# A nanobody interface with a ferric uptake regulator

The nanobody covers a largely helical surface of its target, a Fur family ferric uptake regulator, where leucine and phenylalanine side chains lie among polar and charged residues. All structures and binding outcomes described here come from prediction, and none has been measured.

Target sequence: MEKFKNILHVYGVRPNENRVLVLQLLTESKKAFSLCNLHQLFREKMDRTTVYRILILFTEKDILQKIPCTDGNLLFTLKTSNKEIINSPKFRCKCCQKVEVLPDLPVEYLNTLTGKNINPETIAIEGYCKDCHA

Starting nanobody: QVQLQESGGGLVQAGGSLRLSCAAAGRTSSLNFMGWFRQAPGKEREFVGTMHLIIGITYYADSVKGRFIISRDNAKNTVYLQMNSLKPEDTAVYYCAADENDEPYSKNMQYWGQGTQVTVSS

Modelled complex:
């Protein structure tokens, strides 16, 4: 609880119970969530508009990032802040929604992209994890 | 893998109270939900209520809202079901269940206990 309040403060967000709960879920679950998923989980605590506003605020403050999916839905996950992994794309399991940081793109490949402003951490790869492929 | 052990079942008079416990052992850190289902003789197993283990929010079937309360003891990996104002129709085998997915009303829980009998007499 106190840990997440401090994290929000570091990102310039005034803490409240709802904001802490959303941050805690995204941090500890390590999953991507849609607005619909989050509303369903929080439906007895906060309405859909409140959930949406928290997601937008956290995205604007670089706490979360959006992950597009192939079906056109928008998912949210914790934004990576570690500069050591900025060349690493993310994997998302289409079944369980777990998000993993993948190995860095090969330097030789990145070198072929001269003149492009590439941010590999925005690259998301969909598939099925080992536990869900059945 | 996760093992679930229920306790606290028994016979109680209508209007009475009973508290069930469910202790989880094994790889419990991946669990998102723990909760309770019940099955009366000749009926399908039905959802009673669950708690999301990360955010602490509880979810209940309409038939038990206001009468049943789920709580937990994180130090003991234990979830409780406090059953108040019991009715004869609450008579059932109560099962603890746990799941790693994020569906609060799912009937397809991954892990199940052995069940404990609750009998409410009139």
């Amino acid at each position: 609880m106190e840990k997440f309040k401090n994290i929000l403060h570091v990102y310039g967000v005034r803490p409240n119970e709802n904001r802490v709960l959303v941050l805690q879920l995204l941090t500890e679950s390590k999953k991507a969530f849609s607005l619909c998923n989050l509303h369903q989980l929080f439906r007895e605590k906060m309405d859909r508009t409140t959930v949406y506003r928290i997601l937008i605020l956290f995205t604007e403050k670089d706490i979360l990032q959006k992950i597009p999916c192939t079906d056109g839905n928008l998912l949210f996950t914790l934004k990576t802040s570690n500069k050591e992994i900025i060349n690493s794309p993310k994997f998302r399991c289409k079944c369980c929604q777990k998000v993993e940081v993948l190995p860095d793109l090969p330097v030789e490949y990145l070198n072929t992209l001269t003149g492009k402003n590439i941010n590999p951490e925005t690259i998301a790869i969909e598939g099925y994890c080992k536990d869900c492929h059945a | 893998q996760v093992q679930l052990q229920e306790s606290g079942g028994g016979l109680v008079q209508a209007g009475g109270s009973l508290r069930l416990s469910c202790a989880a052992a094994g790889r419990t850190s991946s669990l998102n939900f723990m909760g309770w289902f019940r099955q009366a003789p000749g009926k399908e197993r039905e959802f009673v209520g669950t708690m999301h283990l990360i955010i602490g929010i509880t979810y209940y079937a309409d038939s038990v809202k206001g009468r049943f309360i789920i709580s937990r003891d994180n130090a003991k990996n234990t979830v409780y079901l406090q059953m108040n104002s019991l009715k004869p129709e609450d008579t059932a085998v109560y099962y603890c269940a746990a799941d790693e997915n994020d569906e609060p009303y799912s009937k397809n829980m991954q892990y199940w206990g052995q069940g404990t009998q609750v009998t409410v007499s009139s």

Numbering is sequential along each chain and follows no antibody scheme. Each variant is built from and compared with the parent sequence, the best design up to that point.

## CDR2 and the target helices

The binder with H52W and Y59V is predicted to underperform the parent sequence by a wide margin. In the parent, binder H52 grazes target L25 and L41, while binder Y59 rests against L41 and hydrogen bonds to its backbone. The variant cannot be placed reliably on the target. Valine lacks the hydroxyl for that bond and tryptophan may crowd the site, so either mutation could be responsible.

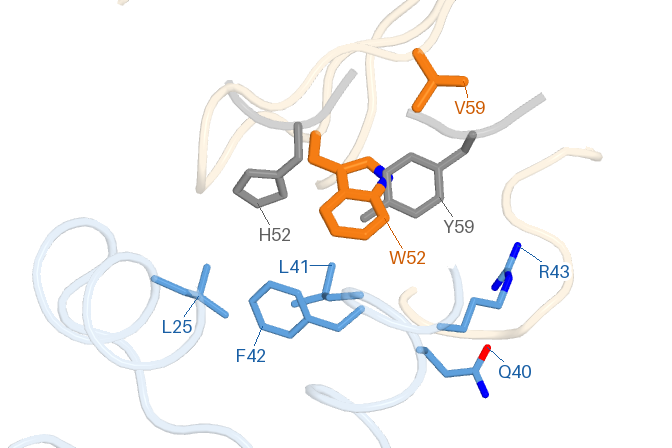
H52W and Y59V near target L25, L41 and F42, with old side chains gray, new ones orange and target residues blue. Here and below, any dashes link polar atoms that lie close in one sampled model; some don't hold up in repeat predictions, and the text doesn't count them.

Here I54S with D102L sharply lowers predicted binding. Binder I54 lies against target Q24, L25, E28 and S29, and binder D102 in CDR3 forms a salt bridge with target K31. No dependable pose emerges, plausibly because serine gives up nonpolar surface and leucine gives up the charge.

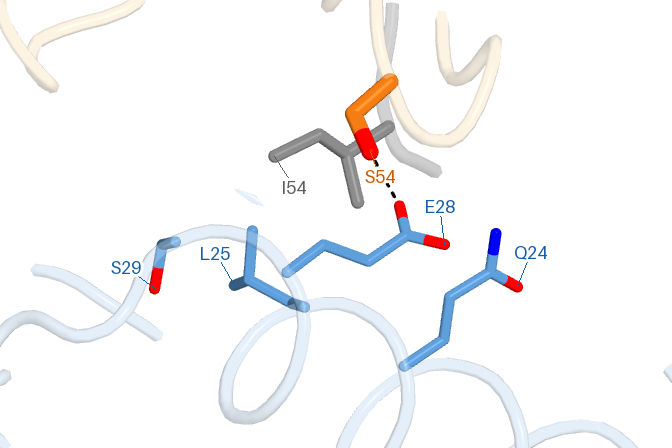
I54S beside target Q24, L25, E28 and S29.

## CDR1 and CDR3 around target K31

The expected effect of N32S with E100Y on affinity is strongly beneficial. Binder N32 only brushes target K31, whereas S32 hydrogen bonds to it. Binder position 100 keeps its backbone hydrogen bond to the same lysine. The shorter serine may place its polar group better, and tyrosine removes a negative charge near target D131, but their contributions cannot be separated. Both mutations enter the parent sequence.

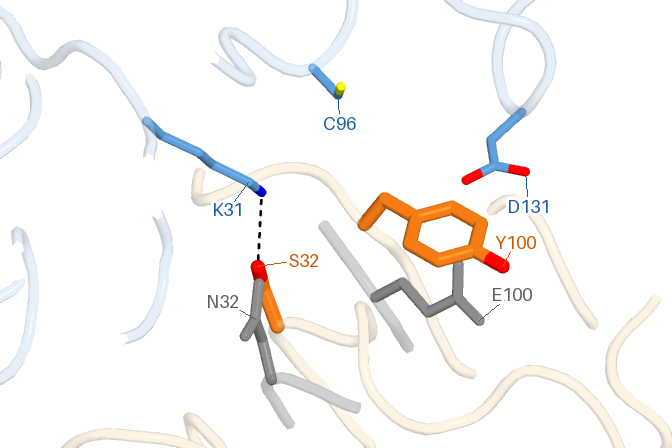
N32S and E100Y with target K31, C96 and D131.

S32A with P104G gives a much worse predicted binder. Alanine loses the hydrogen bond to target K31, and glycine loses proline's packing against target Q40 and L41 while probably loosening CDR3. Contacts also shift in CDR2, where binder Y59 packs against target R43 in place of L41.

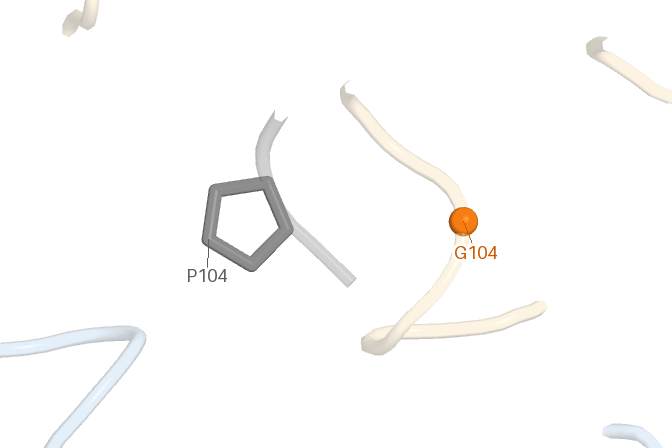
P104G, with the parent binder superimposed on the variant's pose.

## The hydrophobic patch at target L25 and F42

The variant with I55F and Y59W should bind the target far less tightly than the parent sequence. Binder I55 sits against target L25 and F42, and binder Y59 donates a hydrogen bond to the backbone of target L41. The variant has no convincing bound arrangement, which suggests that one or both larger side chains fit poorly.

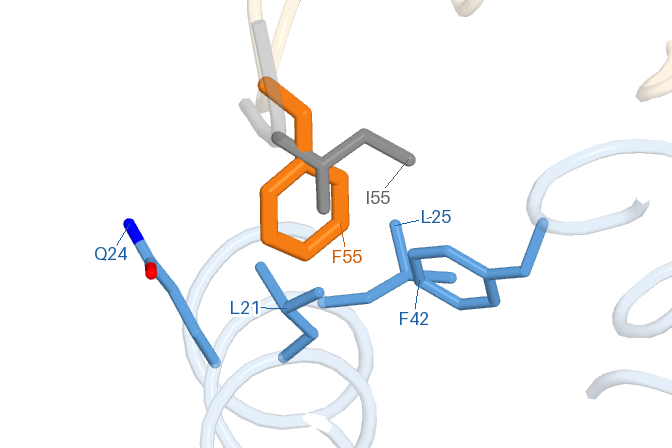
I55F with target L21, Q24, L25 and F42.

Relative to the parent sequence, I55Y with I57Y makes the modelled interaction much weaker. Both binder isoleucines contact target F42, and I57 also reaches target K45. With two tyrosines, the binder's placement becomes uncertain. The patch may suit compact aliphatic groups better than long rings with polar tips.

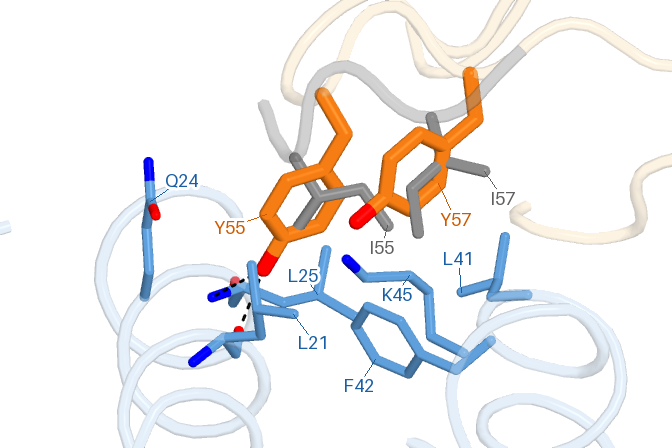
I55Y and I57Y near target L25, F42 and K45.

## CDR3 and its neighbouring loops

The binder with N101Q and D102W is predicted to fall far short of the parent sequence. Glutamine trades faint contacts with target K31, C95 and C96 for packing against Q97. Tryptophan loses the salt bridge to target K31 and the contact with target F33, and finds no stable partner. That loss probably outweighs new contacts elsewhere, including a hydrogen bond from binder Y105 to target E44.

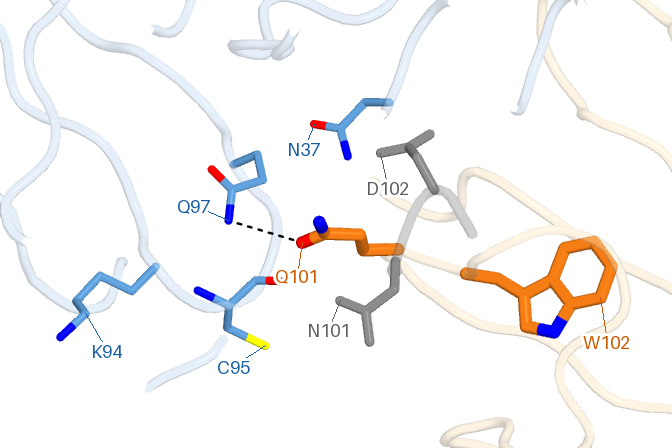
N101Q and D102W near target N37, C95 and Q97, with the parent binder superimposed on the variant's pose.

Here E103P with Q110K lowers computed binding. Binder Q110 hydrogen bonds to the backbone of target D131, which lysine only skims. Neither residue at binder position 103 holds a lasting contact, but neighbouring P104 loses its packing against target L41. The missing bond or a loop reshaped by consecutive prolines could explain the decline.

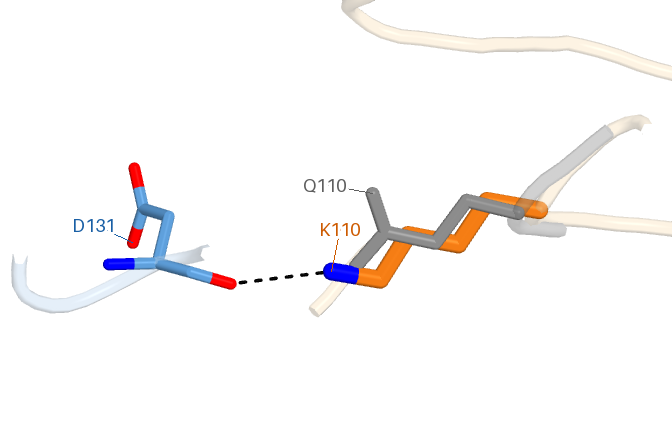
Q110K beside target D131.

I55F with P104A yields a much poorer binder in the prediction. The mutations alter two packing sites, binder I55 against target L25 and F42 and binder P104 against target Q40 and L41, and no reliable pose results. Every variant with an aromatic residue at position 55 fares badly, although each carries a second mutation.

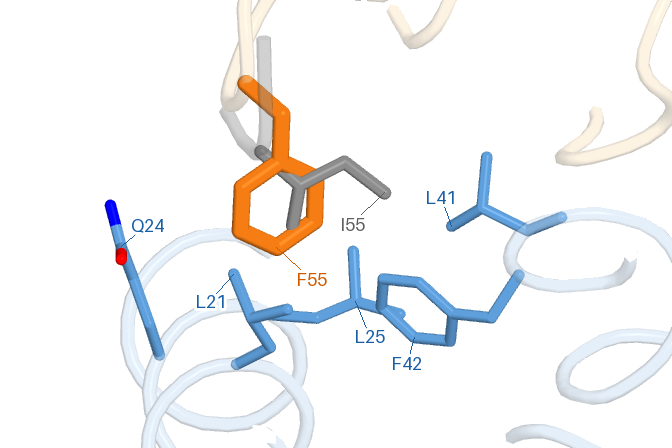
I55F among target L21, L25, L41 and F42.

## The polar edge at target K31 and D131

The predicted effect of S32N with Y100R on affinity is detrimental. Restoring asparagine removes the hydrogen bond from binder position 32 to target K31. Arginine keeps the backbone bond to K31 and contacts target D131, and binder K65 gains a salt bridge with target E44. The decline despite these gains is consistent with a useful role for serine, though the loss of tyrosine may also matter.

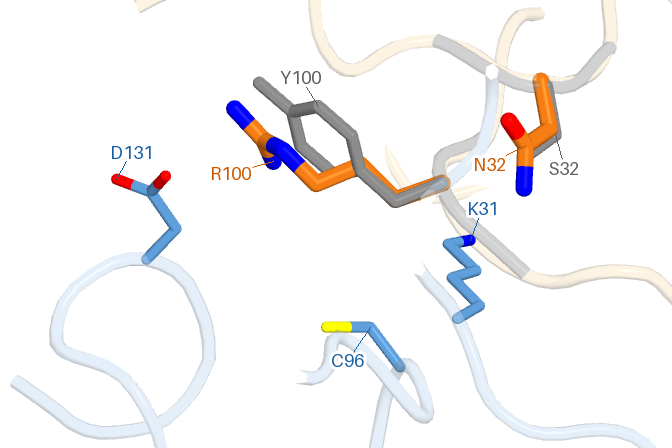
S32N and Y100R with target K31, C96 and D131.

The variant with R27D and S32W should bind much less tightly than the parent sequence. Reversing the charge of binder R27 breaks its salt bridge with target D131. Tryptophan spreads across target L25, S29, K31 and F33 but loses serine's hydrogen bond. Its bulk may displace other binder residues, since I54 no longer packs against target Q24 and L25.

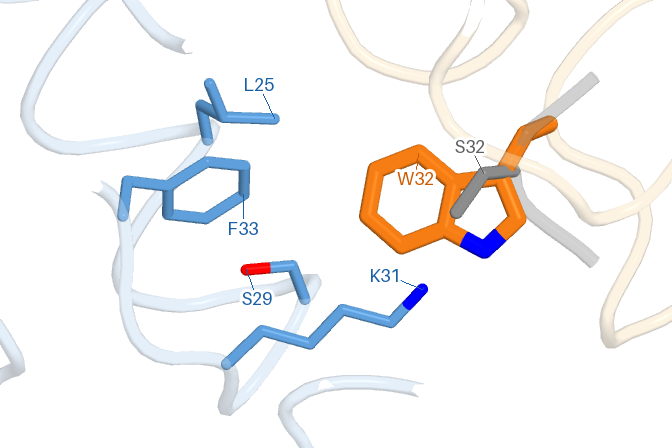
S32W with target L25, S29, K31 and F33.

Relative to the parent sequence, I57L with D102S weakens the predicted interaction. Leucine keeps the contact with target F42 but loses K45. Serine gives up the salt bridge to target K31 and makes only glancing contact with target F33, N37 and L41. A small polar group appears not to stand in for aspartate, though the leucine may share the cost.

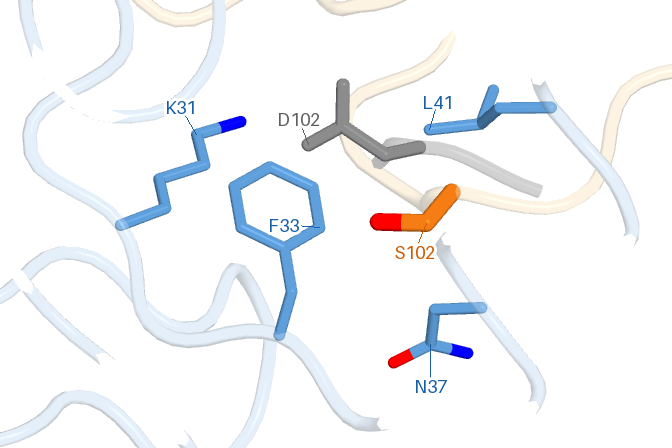
D102S near target K31, F33, N37 and L41.

## CDR3 between target N37 and the cysteines

The binder with F33L and E103Y is predicted to outbind the parent sequence. Binder Y103 packs against target N37, whereas glutamate has no consistent partner. Binder L33 loses phenylalanine's contact with target L41, but binder H52 now rests on that leucine, and binder Y105 meets target Q40. The new packing may more than repay the loss. Both mutations are carried forward.

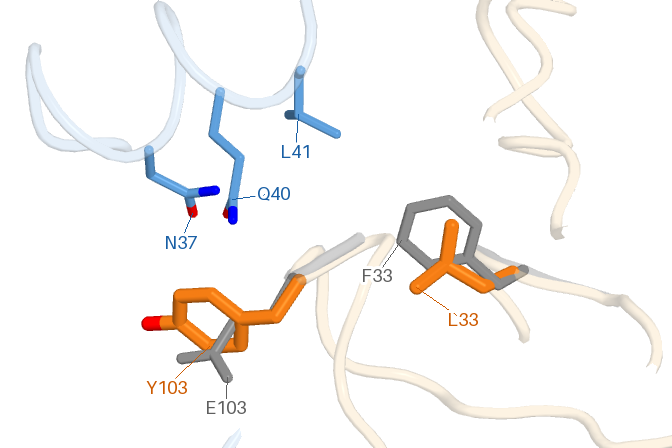
Binder mutations F33L and E103Y with target N37, Q40 and L41.

Here Y100V with D102Y greatly lowers modelled binding. Valine keeps the backbone bond to target K31 and the contact with C96, but loses C95 and C132. Binder Y102 lies against target F33 and L41, without aspartate's salt bridge to K31 or its backbone hydrogen bond to N37. Binder Y103 and P104 also lose packing, which suggests a disturbance along the loop.

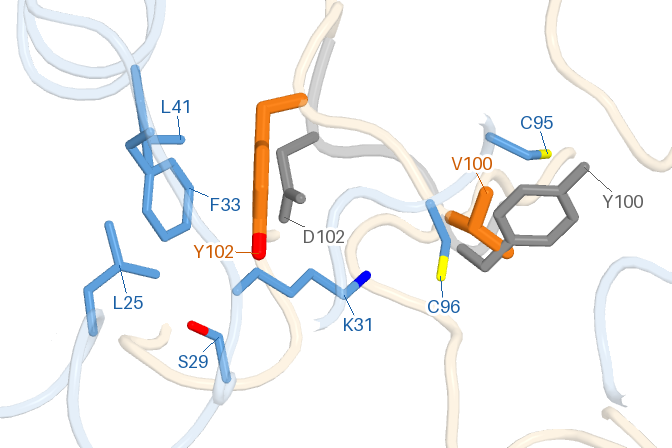
Y100V and D102Y near target K31, F33, L41, C95 and C96.

The expected effect of Y103H with Q110R on affinity is beneficial. Histidine touches target N37 and Q40 only lightly, in place of tyrosine's packing on N37. Binder Q110 has no persistent contact in this parent, and arginine just reaches target C95, D131 and C132. Binder Y100 exchanges packing on target C95 and C96 for D131. Arginine's charge may complement D131, but the contacts do not clearly explain the gain. Both mutations are retained.

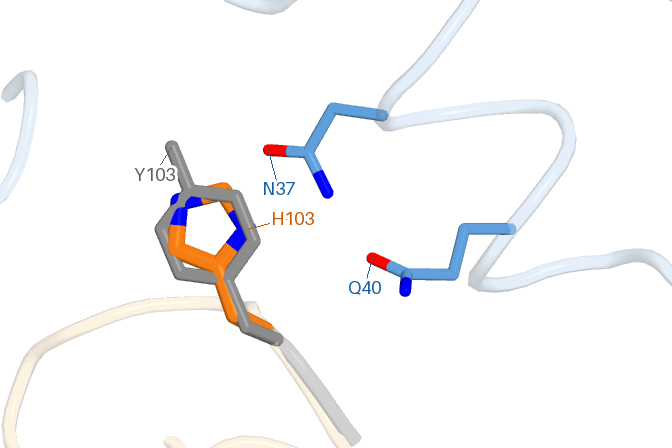
Y103H beside target N37 and Q40.

## The whole interface

The best design carries N32S, F33L, E100Y, E103H and Q110R. It is predicted to bind far better than the starting nanobody, with a confidently modelled interface.

Final sequence: QVQLQESGGGLVQAGGSLRLSCAAAGRTSSLSLMGWFRQAPGKEREFVGTMHLIIGITYYADSVKGRFIISRDNAKNTVYLQMNSLKPEDTAVYYCAADYNDHPYSKNMRYWGQGTQVTVSS

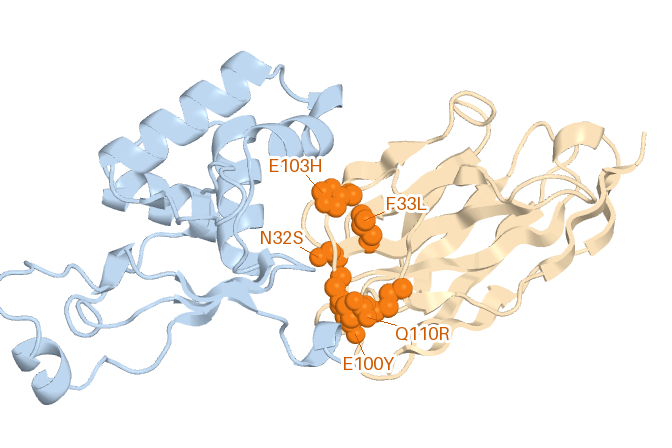
The final complex, with the target pale blue, the binder pale orange and side chains that differ from the start shown as orange spheres.

Because mutations come in pairs, preferences at single positions remain inferences. In CDR2, the predictions favor isoleucines at binder positions 54, 55 and 57 over the patch formed by target L25 and F42, and a tyrosine at 59 that bonds to the backbone of target L41. In CDR3, they favor proline at 104 against target Q40 and L41.

Around target K31, the favored binder has a small hydroxyl side chain at 32, a tyrosine at 100 that bonds through its backbone, and an aspartate at 102 for the salt bridge. Positive charge suits the acidic margins, where binder R27 pairs with target D131, binder R110 lies nearby, and binder K65 pairs with target E44.

Binder positions 33, 103 and 110 accept some change. The predictions disfavor variants that add aromatic bulk to CDR2, reverse the charge of R27, or replace S32, D102 or P104, even when new contacts form in return.